# Design review: a nanobody against a Streptomyces toxin

Target toxin sequence: MPVDLTGTCLTLDDGHPAVRFTRTYDHPADRVWQFVTDPDELEQWFPFRAEMELRPGGTIRFSGPDVPEFTGRVLAIDPPRHLSFEWGGDELHFDLEAVAERRTRFTLTNVLGEANTAARNGAGWEVCLGALDAKARGERFEGSHTGPSASWKEYYAGYLDAGAPSGAPVPGLD

Starting nanobody, numbered sequentially: EVQLVESGGGVVQPGGSLRLSCVASRITRPLPVMAWYRQTPGNQRDWLATIIKEGGTAYADSVKGRFTVSRDNAKNTVYLQMNSLRPEDTALYYCRDLAGFYWGQGTLVTVSS

Backbone model:
Amino acid sequence: MPVDLTGTCLTLDDGHPAVRFTRTYDHPADRVWQFVTDPDELEQWFPFRAEMELRPGGTIRFSGPDVPEFTGRVLAIDPPRHLSFEWGGDELHFDLEAVAERRTRFTLTNVLGEANTAARNGAGWEVCLGALDAKARGERFEGSHTGPSASWKEYYAGYLDAGAPSGAPVPGLD
Amino acid sequence: EVQLVESGGGVVQPGGSLRLSCVASRITRPLPVMAWYRQTPGNQRDWLATIIKEGGTAYADSVKGRFTVSRDNAKNTVYLQMNSLRPEDTALYYCRDLAGFYWGQGTLVTVSS
């Protein structure tokens, strides 16, 4: 059962394994920045609500209705172009590039603490980014909320078939 | 390949105890946020307990005081100790990696009088 993967497994220049996703949204960079930094916007697609002190070294307080509060830390920030932060034993990097006045490229990079989590985390981000895609389309095209095109389990099988993790190339980013 | 594998389910009398395990295989670092859920036929999955890597926990009111979630980060294992079991605890029990949106296959617990 083939699925279309959008993530790429890679090894960064410092040797750390990562999974990376790129999306292009028909919104200005400042609006996409809100999608990825505002706690109410994040809650609609990200695994948790995240209340961030948006400054270098700032505290991020993650929460959900069934989750005790836990924390991360802002590693780097350059609004509206870059945010990186601690994500458990991993890092998340959000990068935004205005490619036109109302068109923004968003890149999510999950720097992995362990390479063999690539397929699992890749599948998880496919589902999350499917929700973000639907949110961005719904705002732009009212009523269009298709969500992710496959289940986590289907994405996970796809990543395994593609040879993730350990930086093995995977189909995606078309 | 990373997998979540639940075990420890079985048949138990009311008032009995079971300890469920959830092993995250083929990784060496603890997963940041893990949770237990259960599901009965025809119903939505119910959240039971969450544990973070640092040891903080949260519980649903329905199981508070009877169930205890714990973890052994060196073994990448999360446990659910279930005491004072009741027939209504009969369900398929799942662990979940909340950051990765991953569900295990589940382990069946049957509490029968």

All structures and binding effects described here come from computation, not from experiment.

## The binder's three CDR loops

The first design applies L31P+D97S, in CDR1 and CDR3, to the starting baseline, which has no reliable pose and thus no assignable contacts. Under this pair, predicted affinity moves downward. The pose stays uncertain, and neither change can be blamed alone.

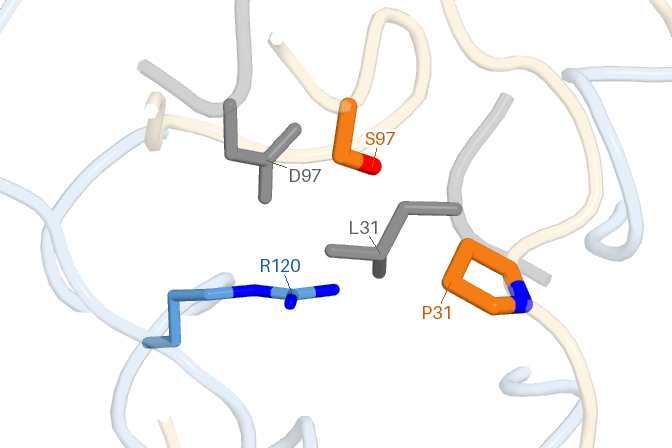
L31P+D97S near target R120, with old side chains gray, new ones orange and target residues blue. Only one of the repeated predictions is pictured each time, with dashes for its possible hydrogen bonds; the description keeps to bonds found in a majority of the models.

T50I replaces a CDR2 threonine whose partners are unknown. In silico, it should lower affinity for the target. No dependable pose emerges to explain why.

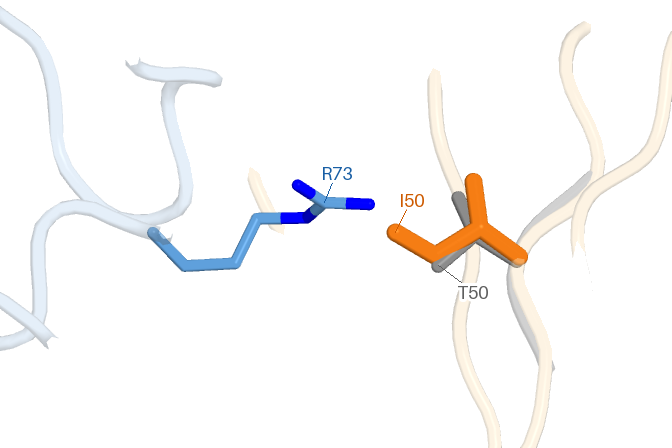
T50I near target R73, with the old binder laid onto the new pose.

A58S adds a hydroxyl to another unplaced CDR2 residue. With it, the modelled association seems to deteriorate, again without interpretable contacts.

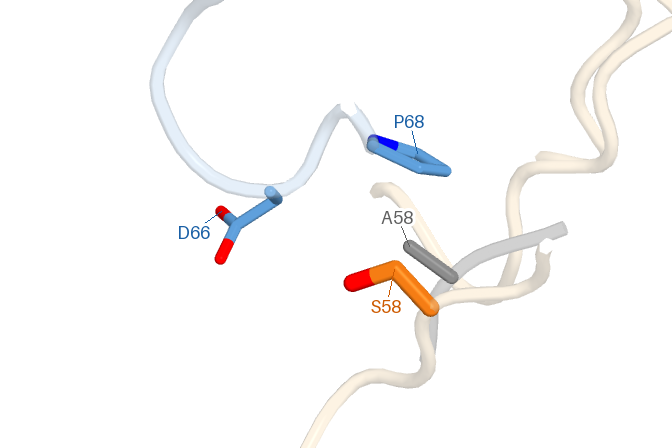
A58S near target D66 and P68.

T50G removes the threonine side chain altogether. Provided this change is present, the binder's hold is expected to loosen. Since both isoleucine and glycine do worse, threonine's size or hydroxyl may matter, though no trustworthy pose confirms it.

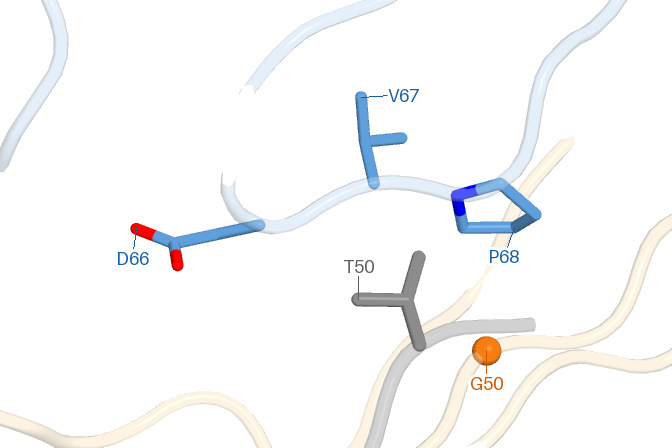
T50G near target D66, V67 and P68.

Y102V trades a CDR3 aromatic with undefined contacts for a small branched residue. Under Y102V, computed affinity hardly moves. The pose remains unresolved, and the baseline keeps its tyrosine.

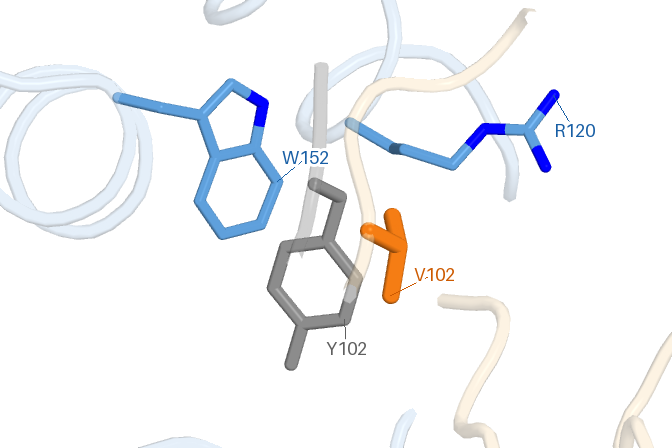
Y102V near target R120 and W152.

V33T+F101Y introduces hydroxyls at two unplaced hydrophobic positions in CDR1 and CDR3. In silico, the pair should lower affinity. There are no reliable contacts to explain this, and the starting sequence remains the baseline.

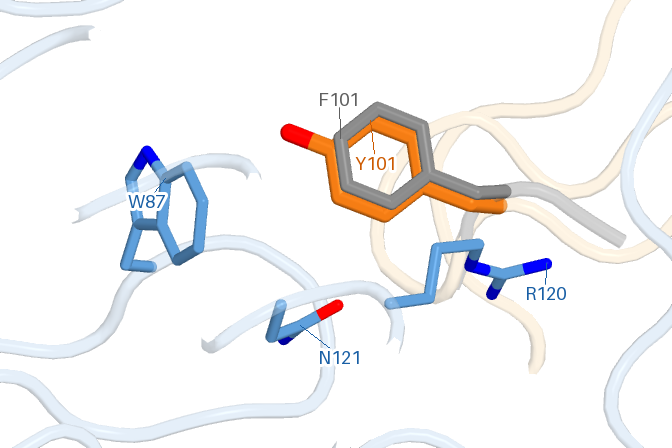
F101Y near target W87, R120 and N121, with the old binder laid onto the new pose.

G100F puts an aromatic ring on a CDR3 glycine that has no established partners. With G100F, the predicted association seems to improve greatly, and this design becomes the baseline. A credible pose now appears: binder F100 lies against target W87, R120, N121, G124 and W125, and its backbone hydrogen-bonds to target W152. The ring probably anchors the loop by covering a surface that glycine cannot fill.

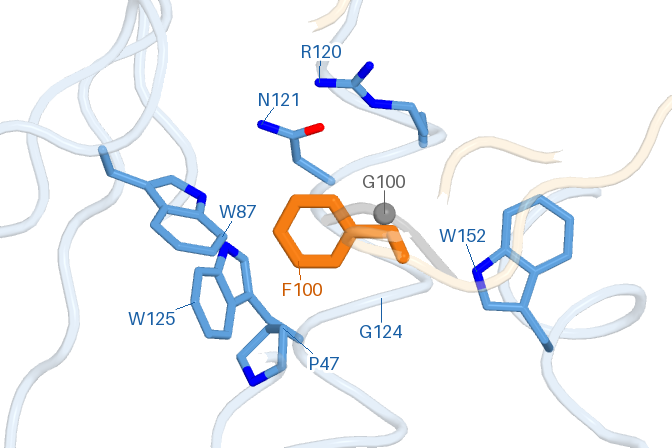
G100F among target P47, W87, R120, N121, G124, W125 and W152.

## The surface around target F48

V33Y enlarges a CDR1 valine that rests against target F48 and F70. Provided V33Y is present, the binder's hold is predicted to loosen sharply. The pose becomes unreliable, perhaps because tyrosine is too large to fit beside those rings.

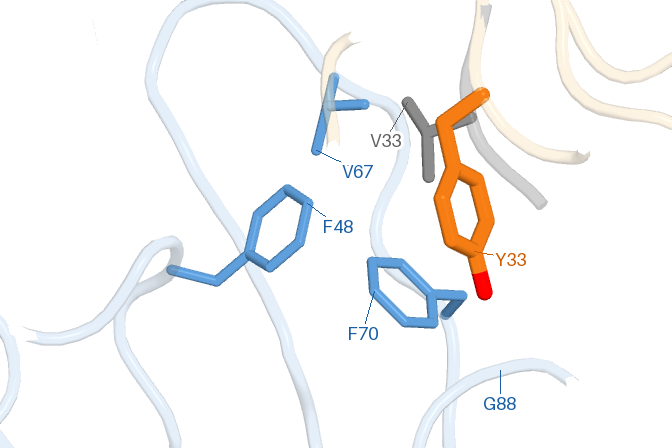
V33Y near target F48, V67, F70 and G88.

L98F alters a CDR3 leucine that only grazes target F48 and V67. Under L98F, computed affinity moves steeply downward. The binder again has no settled placement, suggesting that light contact need not mean room for a rigid ring. The baseline keeps V33 and L98.

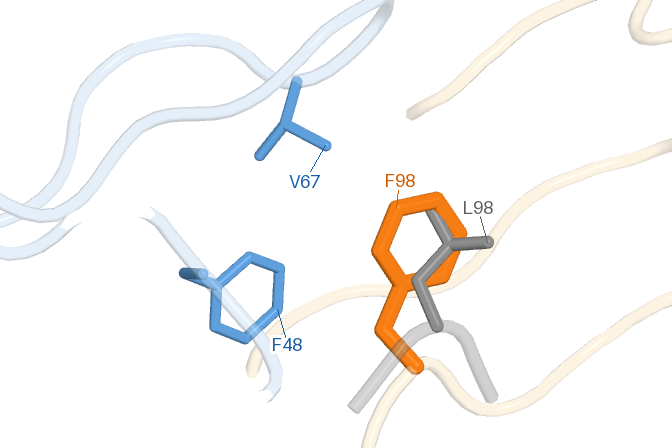
L98F near target F48 and V67, with the variant laid onto the baseline's pose.

## CDR1 and target E114

The next design is R29S+L31I. Binder R29 hydrogen-bonds to the backbone of target G89, leans on target G113 and E114, and bonds to E114 through its own backbone; binder L31 just brushes target R120. In silico, the pair should raise affinity substantially, and it joins the baseline.

Binder S29 keeps the backbone bond and adds a side-chain hydrogen bond to target E114, while I31 remains peripheral. The binder's N-terminus also shifts: E1 leaves target T117 and R120 for target Y156, G167 and A168, and V2 loses a backbone bond to target N116. A short hydroxyl suits a nearby carboxylate, but the gain cannot be assigned to either change alone.

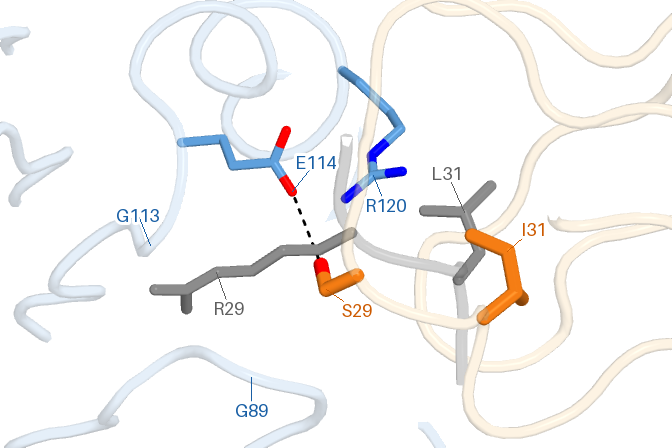
R29S+L31I near target G89, G113, E114 and R120.

## CDR3 and the target's aromatic residues

L98I moves the branch point of a leucine that now sits against target F48. With L98I, the modelled association seems to deteriorate. Isoleucine still meets F48, but binder F101 slides from target G124 to V127, and binder E1 loses its hydrogen bond to target Y156, among other shifts. Together with L98F, this suggests that leucine's shape matters beyond its hydrophobicity.

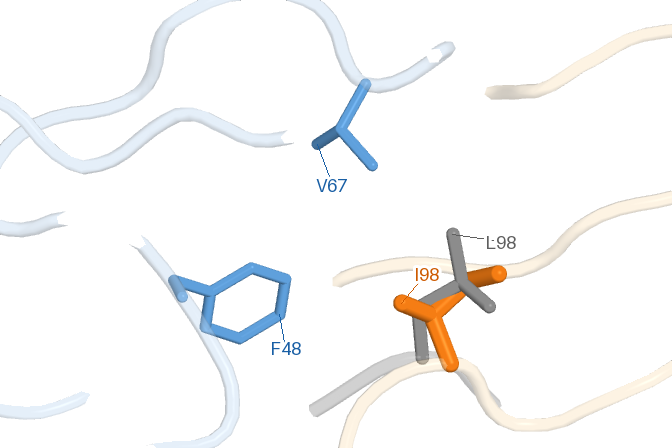
L98I near target F48 and V67.

F100Y adds a hydroxyl to the ring nestled against target W87, R120 and N121. Provided it is present, the binder's hold is expected to loosen greatly. Tyrosine retains those contacts and even hydrogen-bonds to W87, but the binder's N-terminus loses contacts with target S166, G167 and A168. Accommodating the hydroxyl may cost more than its new bond repays. The baseline keeps L98 and F100.

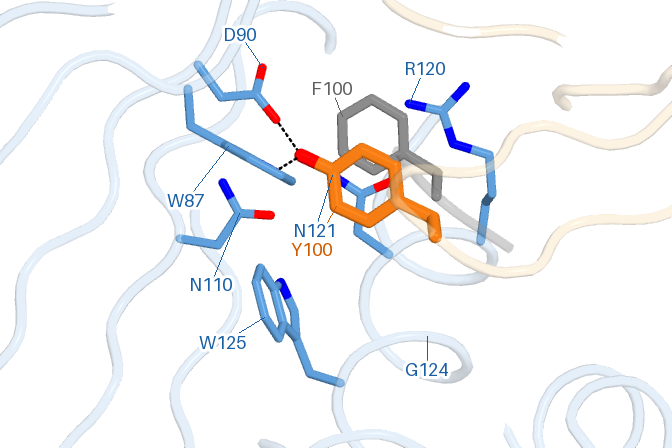
F100Y among target W87, D90, N110, R120, N121, G124 and W125.

## Charged partners on the target

S29D+A58S alters the serine bonded to target E114 and the alanine touching target P68. Under this pair, predicted affinity moves far downward. No reliable pose remains. Repulsion between aspartate and E114 is plausible, but A58S is also unfavorable alone in the starting sequence, so both may contribute.

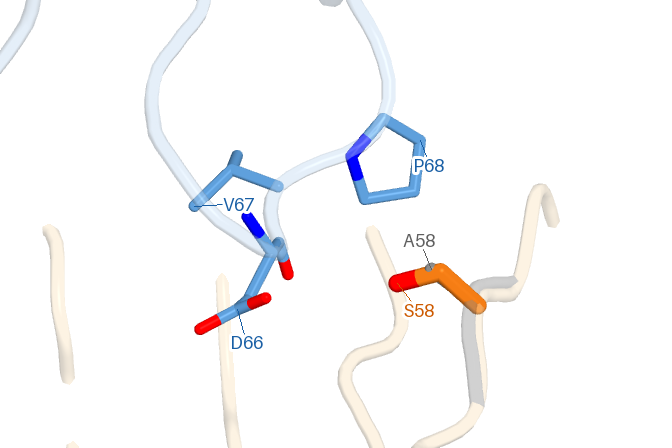
A58S near target D66, V67 and P68, with the variant laid onto the baseline's pose.

D97Y replaces the CDR3 aspartate that forms a salt bridge with target R120. In silico, it should lower affinity severely. The pose becomes uncertain, probably through lost charge pairing, added bulk or both. The earlier L31P+D97S result fits a need for aspartate without isolating it, and the baseline is unchanged.

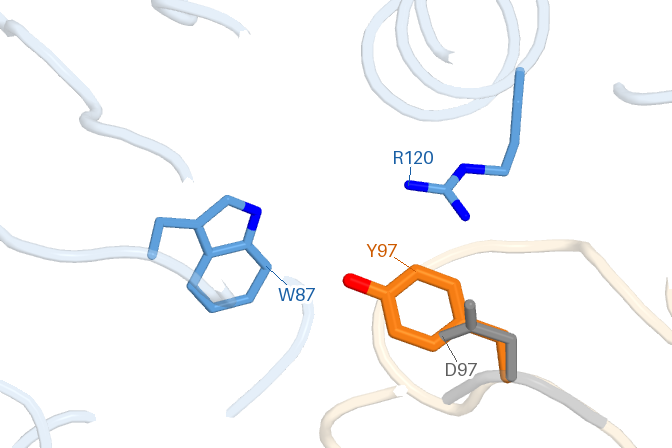
D97Y near target W87 and R120, with the variant laid onto the baseline's pose.

## CDR1 beside target G88

P32I replaces a CDR1 proline that contacts target G88. With P32I, the predicted association seems to improve, and the change is kept. Isoleucine retains G88 and also reaches target F70 and W87, likely extending the hydrophobic contact. Binder R26, I27 and V33 gain packing against target G167, T117 and V67 respectively, although binder E1 loses its hydrogen bonds to target Y156 and G167.

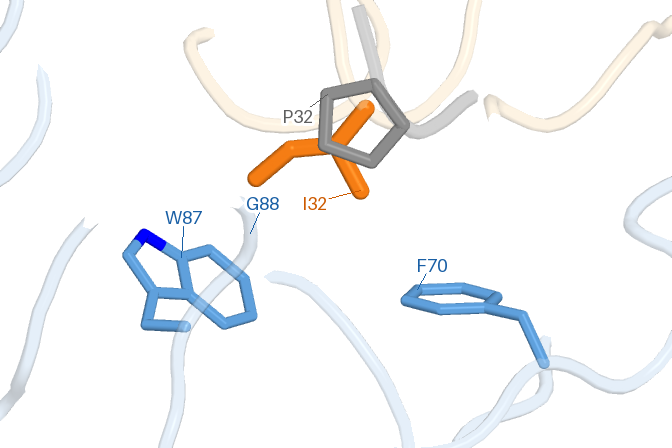
P32I near target F70, W87 and G88.

## The interface as a whole

The best design carries R29S+L31I+P32I+G100F. It has a confidently modelled interface and is predicted to bind far better than the start.

Its sequence is: EVQLVESGGGVVQPGGSLRLSCVASRITSPIIVMAWYRQTPGNQRDWLATIIKEGGTAYADSVKGRFTVSRDNAKNTVYLQMNSLRPEDTALYYCRDLAFFYWGQGTLVTVSS

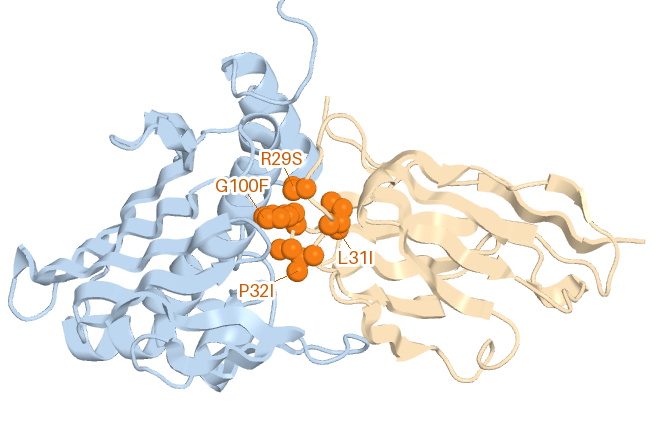
The final complex, with the target pale blue, the binder pale orange and side chains that differ from the start as orange spheres.

The predictions favor a hydrophobic center built around phenylalanine at binder position 100, against target R120, N121 and W125. Beside it, they favor aliphatic residues of particular shapes on the target's aromatic surface: binder I32 against F70 and W87, V33 against F48 and F70, and L98 against F48.

Around that center, they favor aspartate at binder position 97 to pair with target R120, and serine at 29, tested only alongside I31, to bond with target E114. Binder T50 and A58 both meet target P68 and are best retained, though their single changes come only from designs without a reliable pose.

They disfavor aromatic bulk at binder positions 33, 97 and 98, isoleucine at 98, a ring hydroxyl at 100 and, less certainly, a negative charge at 29.